# Shaping a minibinder for holo-[acyl-carrier-protein] synthase

The target is holo-[acyl-carrier-protein] synthase from Negativicutes.

Target sequence: MMIIGIGVDLVEVSRIEKALQQEGFKEKIFTDEEIAYCESKKCHAAESFSGRYAVKEAVGKALGTGILPGQFEKIETLPDATGVPQVHLLGPVLITAMNRRVNKVHVSISHTKDLAIAQVVLEG

Starting binder: QLSKGEKEELRKANAELYKLLAKRAKEVLKELEERGSSPEDIQDVKAFIDYLENKPDPNNTANTMFVIKQINYDLDKELKKQ

Predicted starting complex, target first:
Amino acid sequence: MMIIGIGVDLVEVSRIEKALQQEGFKEKIFTDEEIAYCESKKCHAAESFSGRYAVKEAVGKALGTGILPGQFEKIETLPDATGVPQVHLLGPVLITAMNRRVNKVHVSISHTKDLAIAQVVLEG
Amino acid sequence: QLSKGEKEELRKANAELYKLLAKRAKEVLKELEERGSSPEDIQDVKAFIDYLENKPDPNNTANTMFVIKQINYDLDKELKKQ
Repeated sequence: MMIIGIGVDLVEVSRIEKALQQEGFKEKIFTDEEIAYCESKKCHAAESFSGRYAVKEAVGKALGTGILPGQFEKIETLPDATGVPQVHLLGPVLITAMNRRVNKVHVSISHTKDLAIAQVVLEG
Repeated sequence: QLSKGEKEELRKANAELYKLLAKRAKEVLKELEERGSSPEDIQDVKAFIDYLENKPDPNNTANTMFVIKQINYDLDKELKKQ
């Protein structure tokens, strides 16, 4: 077991809340499943979106590639049956991770009303 | 610690899992093409097939489980669109 990469990202919730008001931003960045989950949080939706945005950035840092245009939605974070966040890599992002021989994606999300932080460890 | 015999048994099982997943991915590709799915979605599945046929490491069980889980998840999402 070894660490392939580590990424951390901090996001201001107010920046995401403002961006969510822009037409097309939400659908360009988040999967339909992420949108449904985050909006189910009602008054906490902006925090939930901000956490998932931070995960996407942290994954890009951990892979060493950043996030290419059109690939934000290729990194999806949803809770498992017990409520624990799980990252699913999709399309070209998954291909990159497989070529790096990633065996597991560890994620932790925390937030306040003002900030979201995501930590990602790629284990291989 | 696995014996040499146990490692070979796992390698064979992992190799079979890759073959089964490649077959599934090809079936999904046909479905997406019949539906007229986006060129991007079709290309993603084609890339999975190429990976599964040319790049898997069946000696690495942890990697095999990751690849199987993640590609199946993506294929499931593609079928659920529409």

All structures and effects on binding here are computed predictions, not measurements.

## Helix 3 and its neighbours

Is predicted binding impaired by changing the binder's Asn63 to Glu? Not at all; it's enhanced, and this becomes the reference, the best design so far. On helix 3, Asn63 hydrogen-bonds to the target's Val102 and Asn103. Glu instead forms a salt bridge with target Arg101, and that charge pairing probably explains the gain.

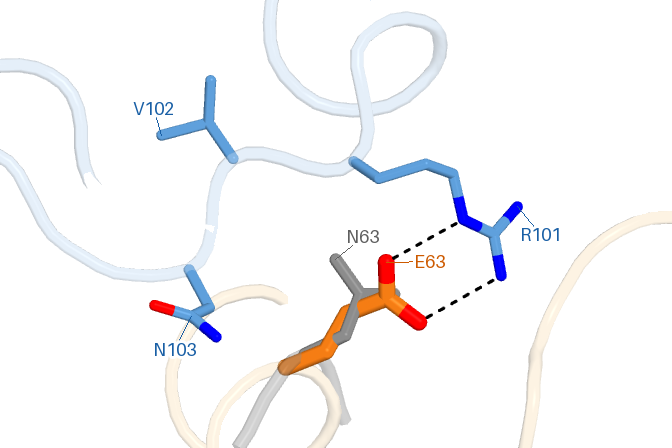
Asn63 to Glu beside target Arg101, Val102 and Asn103, with the old side chain gray, the new one orange and the target blue. Here and below, any dashes link polar atoms that lie close in one sampled model; the text counts only contacts that most of the models share.

Is modelled binding lower or higher after Val67 to Leu and Tyr73 to Phe? Much lower. Either residue at 67 rests against target Met98, but Phe73 lacks the hydroxyl that bonds to target Glu76. That loss is a plausible cause, though the edits aren't tested separately.

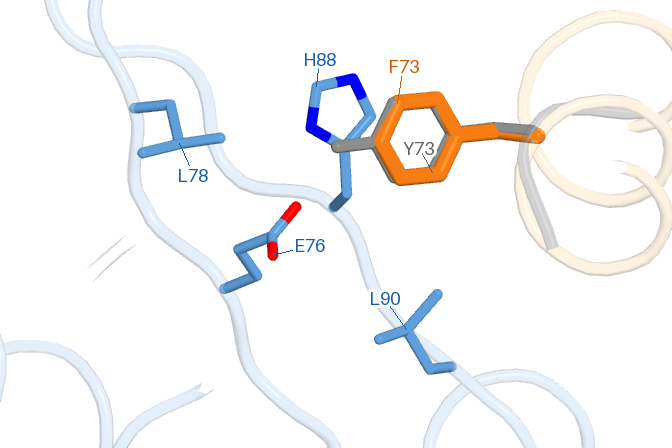
Tyr73 to Phe near target Glu76, His88 and Leu90.

Do Asp44 to Ala and Pro56 to Leu weaken or strengthen predicted binding? They weaken it sharply. On helix 2, Ala44 still meets target Gly91 but cannot keep Asp's salt bridge to target Lys74. Loop position 56 only grazes target Arg101 either way, although replacing a rigid proline could alter the loop.

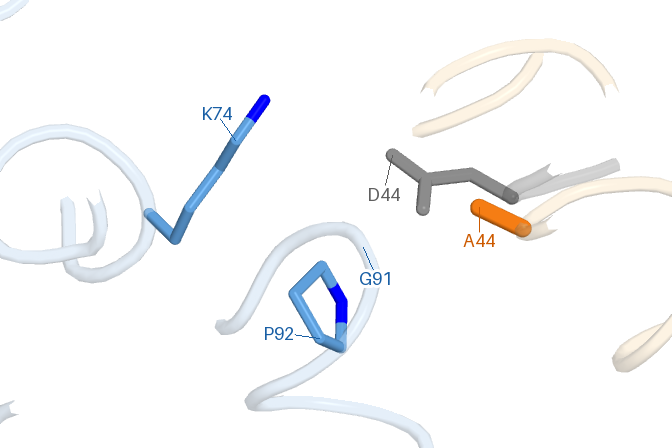
Asp44 to Ala near target Lys74, Gly91 and Pro92.

Do Asp74 to Asn and Glu78 to Met cost us any computed binding? No, they gain some, and both join the reference. The binder's Asn74 keeps Asp's hydrogen bond to the target backbone at Gly91 and adds one at Leu89, plausibly because an amide can donate as well as accept. Position 78 makes no lasting contact. Elsewhere, binder Tyr73 gains a bond to target His88, while Asp44 loses its salt bridge.

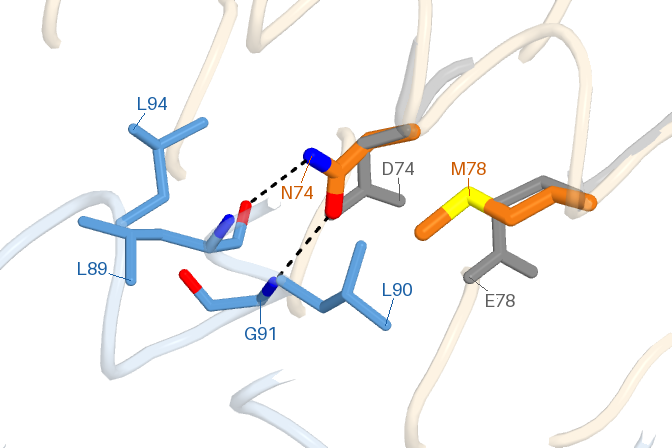
Asp74 to Asn and Glu78 to Met, with target Leu89, Leu90 and Gly91.

Do Lys55 to Leu and Tyr73 to Met make this a weaker binder in the model? Yes, far weaker. Leu55 removes a positive charge near target Arg101 and bonds to it through the backbone, which looks helpful. Met73, however, retains only contact with target His88, giving up Tyr's hydrogen bonds and its hold on Glu76 and Leu90. Suspicion again falls on position 73.

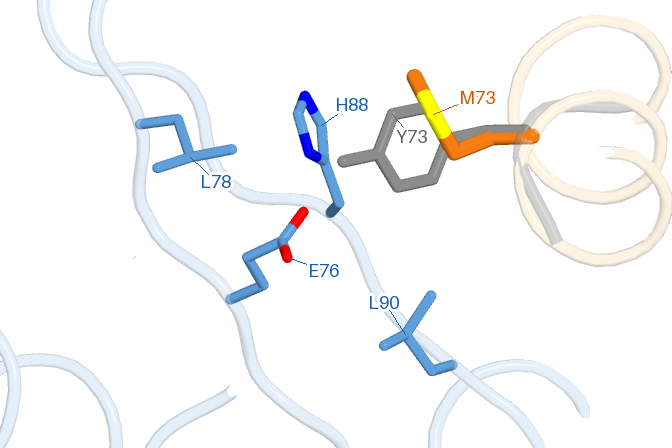
Tyr73 to Met near target Glu76, His88 and Leu90.

## Around the target's Leu89 to Met98

Is predicted binding impaired by Ala47 to Gly and Asn74 to Ser? Yes, and the reference stays. Gly47, on helix 2, loses most of Ala's contact with target Ile95. Ser74 seems too short to reach the target backbone at Leu89 and Gly91, and merely brushes Leu90.

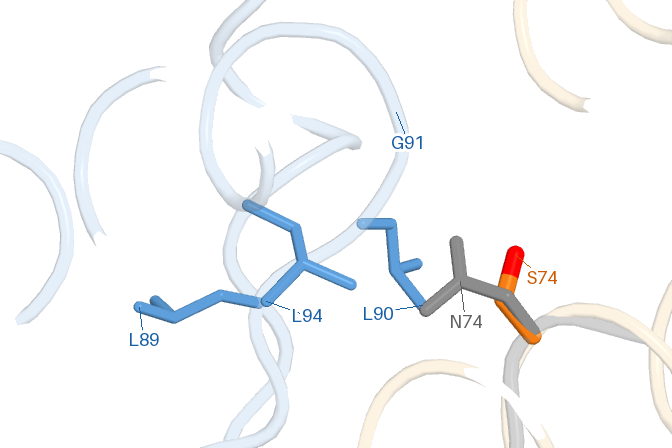
Asn74 to Ser beside target Leu89, Leu90 and Gly91.

Is computed binding lower or higher after Tyr51 to Phe and Asn74 to Ser? Lower. Either ring at helix 2 position 51 lies against target Met98, while Ser74 again drops the backbone bonds. Serine is common to both setbacks, making it the likelier culprit.

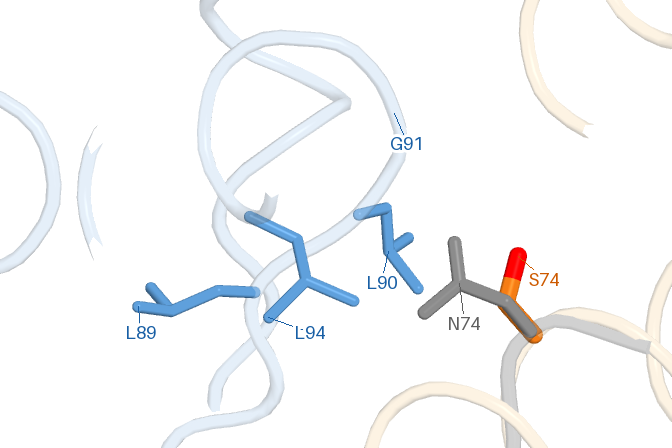
Asn74 to Ser, with target Leu89, Gly91 and Leu94.

Do Phe66 to Tyr and Gln70 to Ile weaken or strengthen modelled binding? They weaken it. Phe66, on helix 3, nestles against target Leu94 and the stretch from Val102 to Val105; Tyr keeps only Val102 and Asn103, perhaps because its hydroxyl fits poorly. Ile70 touches target His88 and Leu94 but cannot reproduce Gln's hydrogen bond to the Leu89 backbone.

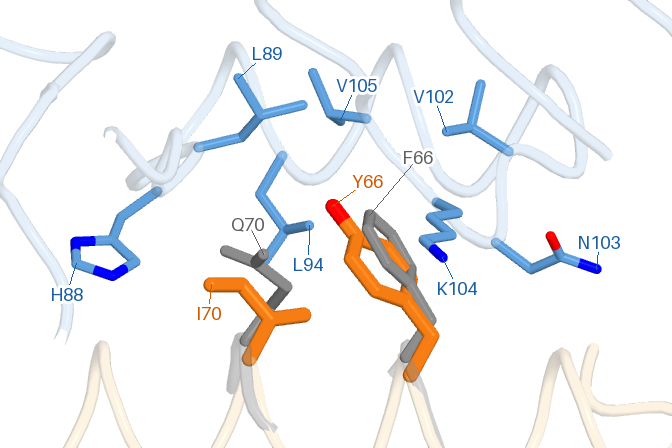
Phe66 to Tyr and Gln70 to Ile among target Leu89, Leu94 and Val102 to Val105.

Do Glu40 to Asp and Val67 to Tyr cost us any predicted binding? Yes, some is lost. The shorter Asp40, on helix 2, loses the salt bridge to target Lys74. Tyr67 reaches beyond target Met98 to Leu94 and Val102 and adds backbone hydrogen bonds, but binder Phe66 loses Leu94, possibly through crowding. New contacts can come at the expense of old ones.

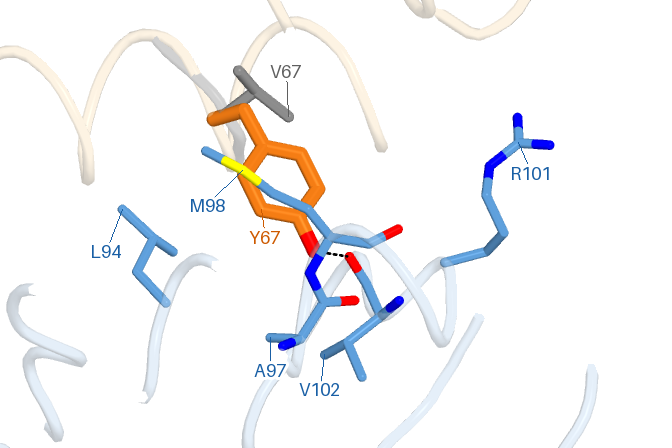
Val67 to Tyr near target Leu94, Ala97, Met98 and Val102.

Do Asp44 to Thr and Tyr51 to Glu make the binder weaker, as computed? Yes, weaker. The positions still touch target Gly91 and Met98 respectively, though binder Phe48 slips off Gly91. A carboxylate is probably a poorer partner than a ring for greasy methionine.

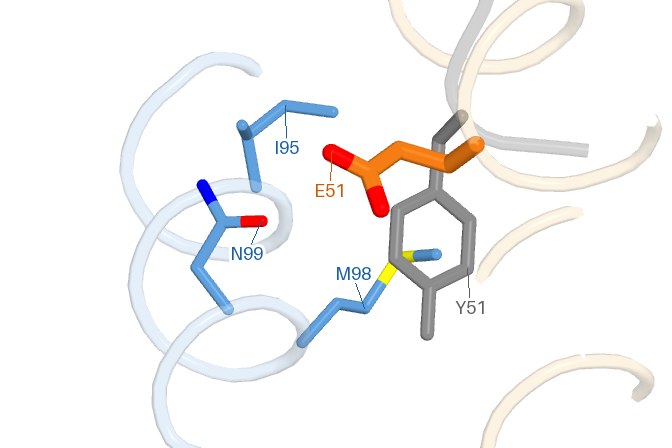
Tyr51 to Glu beside target Ile95, Met98 and Asn99.

Is expected binding impaired by Gln70 to Tyr, Tyr73 to Phe and Lys77 to His? Yes, severely. Tyr70 bonds to the target backbone at Val87 instead of Leu89, and Phe73 forfeits the hydrogen bonds to target Glu76 and His88. Shorter and mostly neutral, His77 loses Lys's salt bridges to target Glu33 and Glu76. Much of helix 3's polar network disappears together.

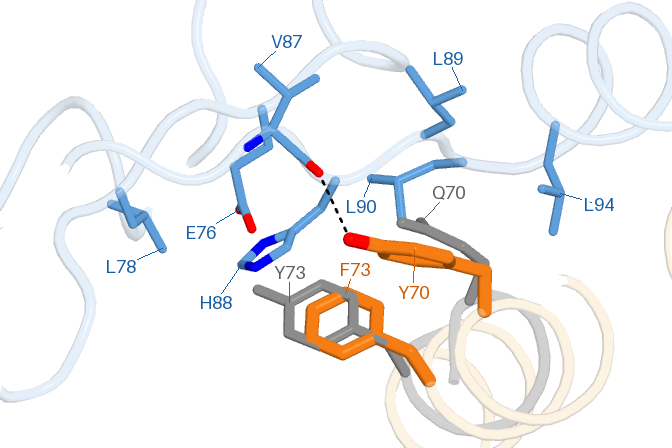
Gln70 to Tyr and Tyr73 to Phe near target Glu76, Val87, His88 and Leu89.

## Helix 2 and the target's Gly91

Is predicted binding lower or higher after Asp44 to Ala alone? Lower. Both side chains touch target Gly91, and the reference already lacks this position's salt bridge, so the contacts don't explain the drop.

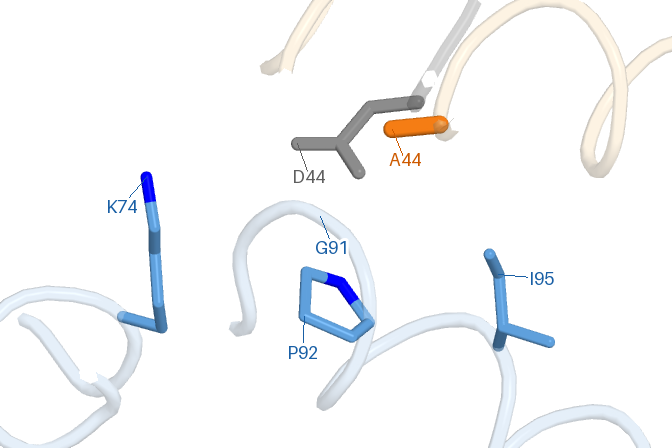
Asp44 to Ala, with target Lys74, Gly91, Pro92 and Ile95.

Do Asp44 to Ser, Ala47 to Gly and Tyr51 to Phe weaken or strengthen computed binding? They strengthen it, and all three enter the reference. Ser44 stays against target Gly91, Gly47 eases away from Ile95, and Phe51 touches Arg101 as well as Met98. Smaller side chains may let helix 2 settle better, but no edit can take sole credit. The result also supports blaming Ser74 when Gly47 and Phe51 appeared earlier.

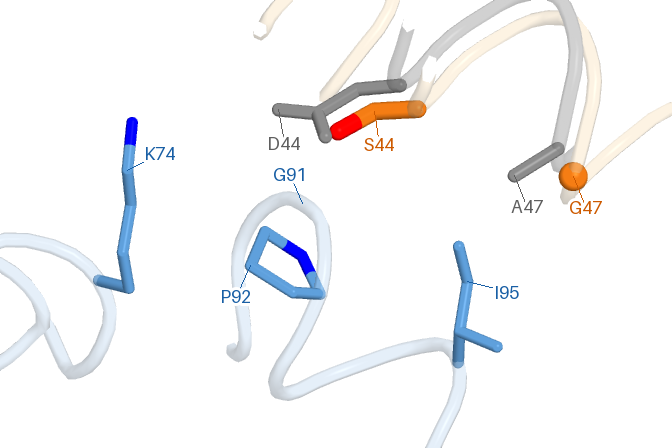
Asp44 to Ser and Ala47 to Gly near target Gly91, Pro92 and Ile95.

## Helix 3 and the outskirts of the interface

Do Arg11 to Phe, Asn54 to His and Met65 to Leu cost us any modelled binding? No, it holds about level, and the reference stays. These positions, on helices 1, 2 and 3 respectively, make no lasting target contact before or after.

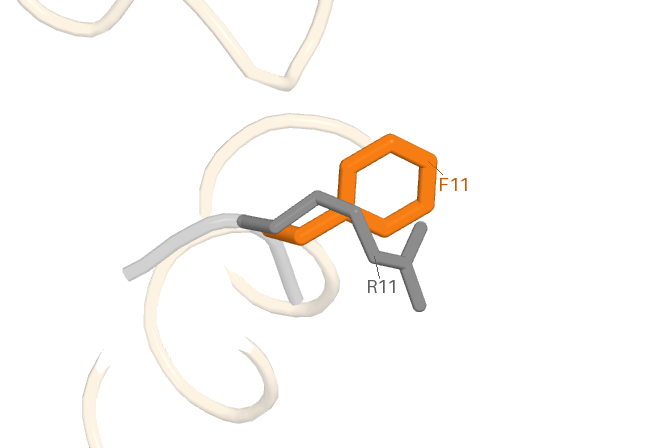
Arg11 to Phe, with no target residue close enough to draw.

Do Ser44 to Phe, Glu63 to Tyr and Phe66 to Thr make a weaker predicted binder? Yes, much weaker. Phe44 adds contact with target Lys74 and Pro92, and Tyr63 trades the Arg101 salt bridge for hydrogen bonds to Arg101 and Met98. Thr66 retains only target Asn103, probably leaving the hydrophobic patch under Phe66 uncovered. Binder Gln70 also loses its backbone bond.

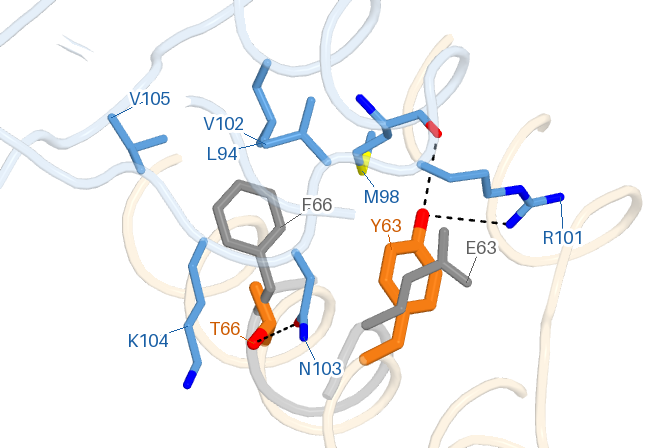
Glu63 to Tyr and Phe66 to Thr near target Leu94, Met98, Arg101 and Asn103.

Is computed binding impaired by Lys69 to Asp? No, it's roughly preserved, and the edit isn't kept. Lys69, on helix 3, has no stable partner. Asp bonds to target His88 while binder Tyr73 loses its own bond there, apparently an even trade.

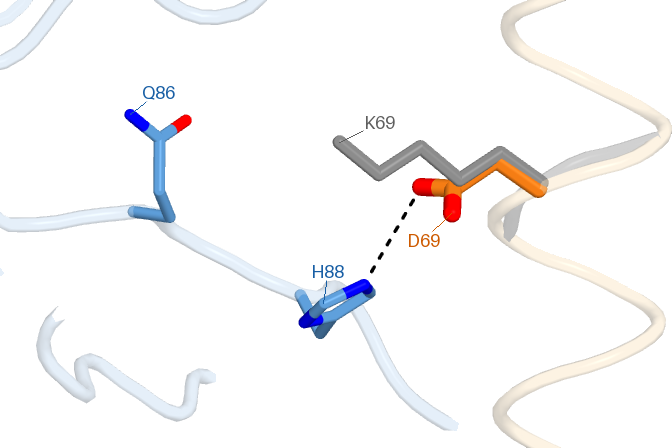
Lys69 to Asp beside target Gln86 and His88.

Is predicted binding lower or higher after the binder's Leu20 to Lys and Glu33 to Ile? Higher, and both are kept. Neither helix 1 position holds onto the target before or after, so contacts offer no explanation. An effect on the binder's own fold is possible.

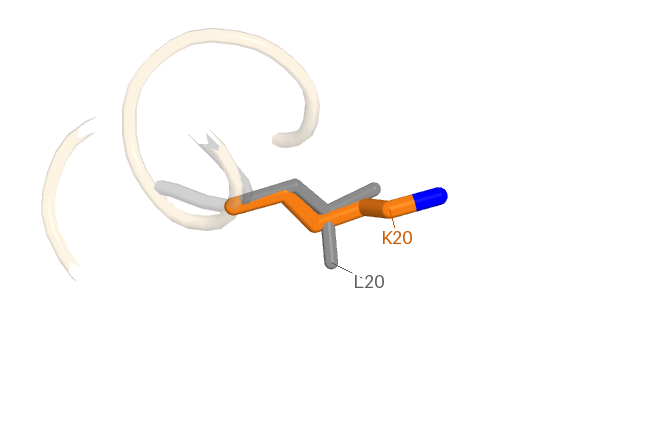
Leu20 to Lys, with no target residue near enough to show.

## What the target wants

That round gives the best design overall, predicted to bind far better than the start, with a confidently modelled interface. It carries Lys20, Ile33, Ser44, Gly47, Phe51, Glu63, Asn74 and Met78.

Final binder: QLSKGEKEELRKANAELYKKLAKRAKEVLKELIERGSSPEDIQSVKGFIDFLENKPDPNNTAETMFVIKQINYNLDKMLKKQ

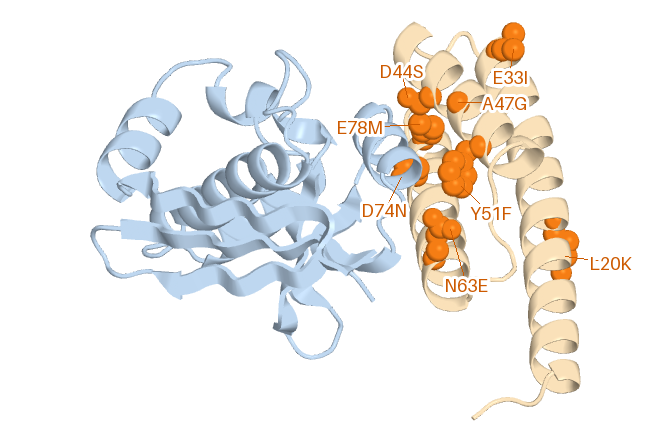
The final complex, with the target pale blue, the binder pale orange and changed side chains as orange spheres.

The predictions favor a hydrophobic centre. The binder's Phe48, Phe51, Phe66, Val67 and Ile71 together cover the target's Leu94, Ile95, Met98 and Val102, with small residues at binder positions 44 and 47 alongside.

Around that centre, they favor polar side chains with enough reach. Binder Gln70 and Asn74 bond to the target backbone around Leu89, and Tyr73 to target Glu76 and His88. Charges pair up too: binder Glu63 with target Arg101, binder Glu40 with target Lys74, and binder Lys77 with target Glu33 and Glu76.

They disfavor replacing the binder's Tyr73, Phe66 or Gln70, shortening Asn74 or Glu40, enlarging Val67, and placing an acid at 51 or Ala at 44. Apart from Ala44, those warnings come from combined edits, so the blame on any one position remains an inference.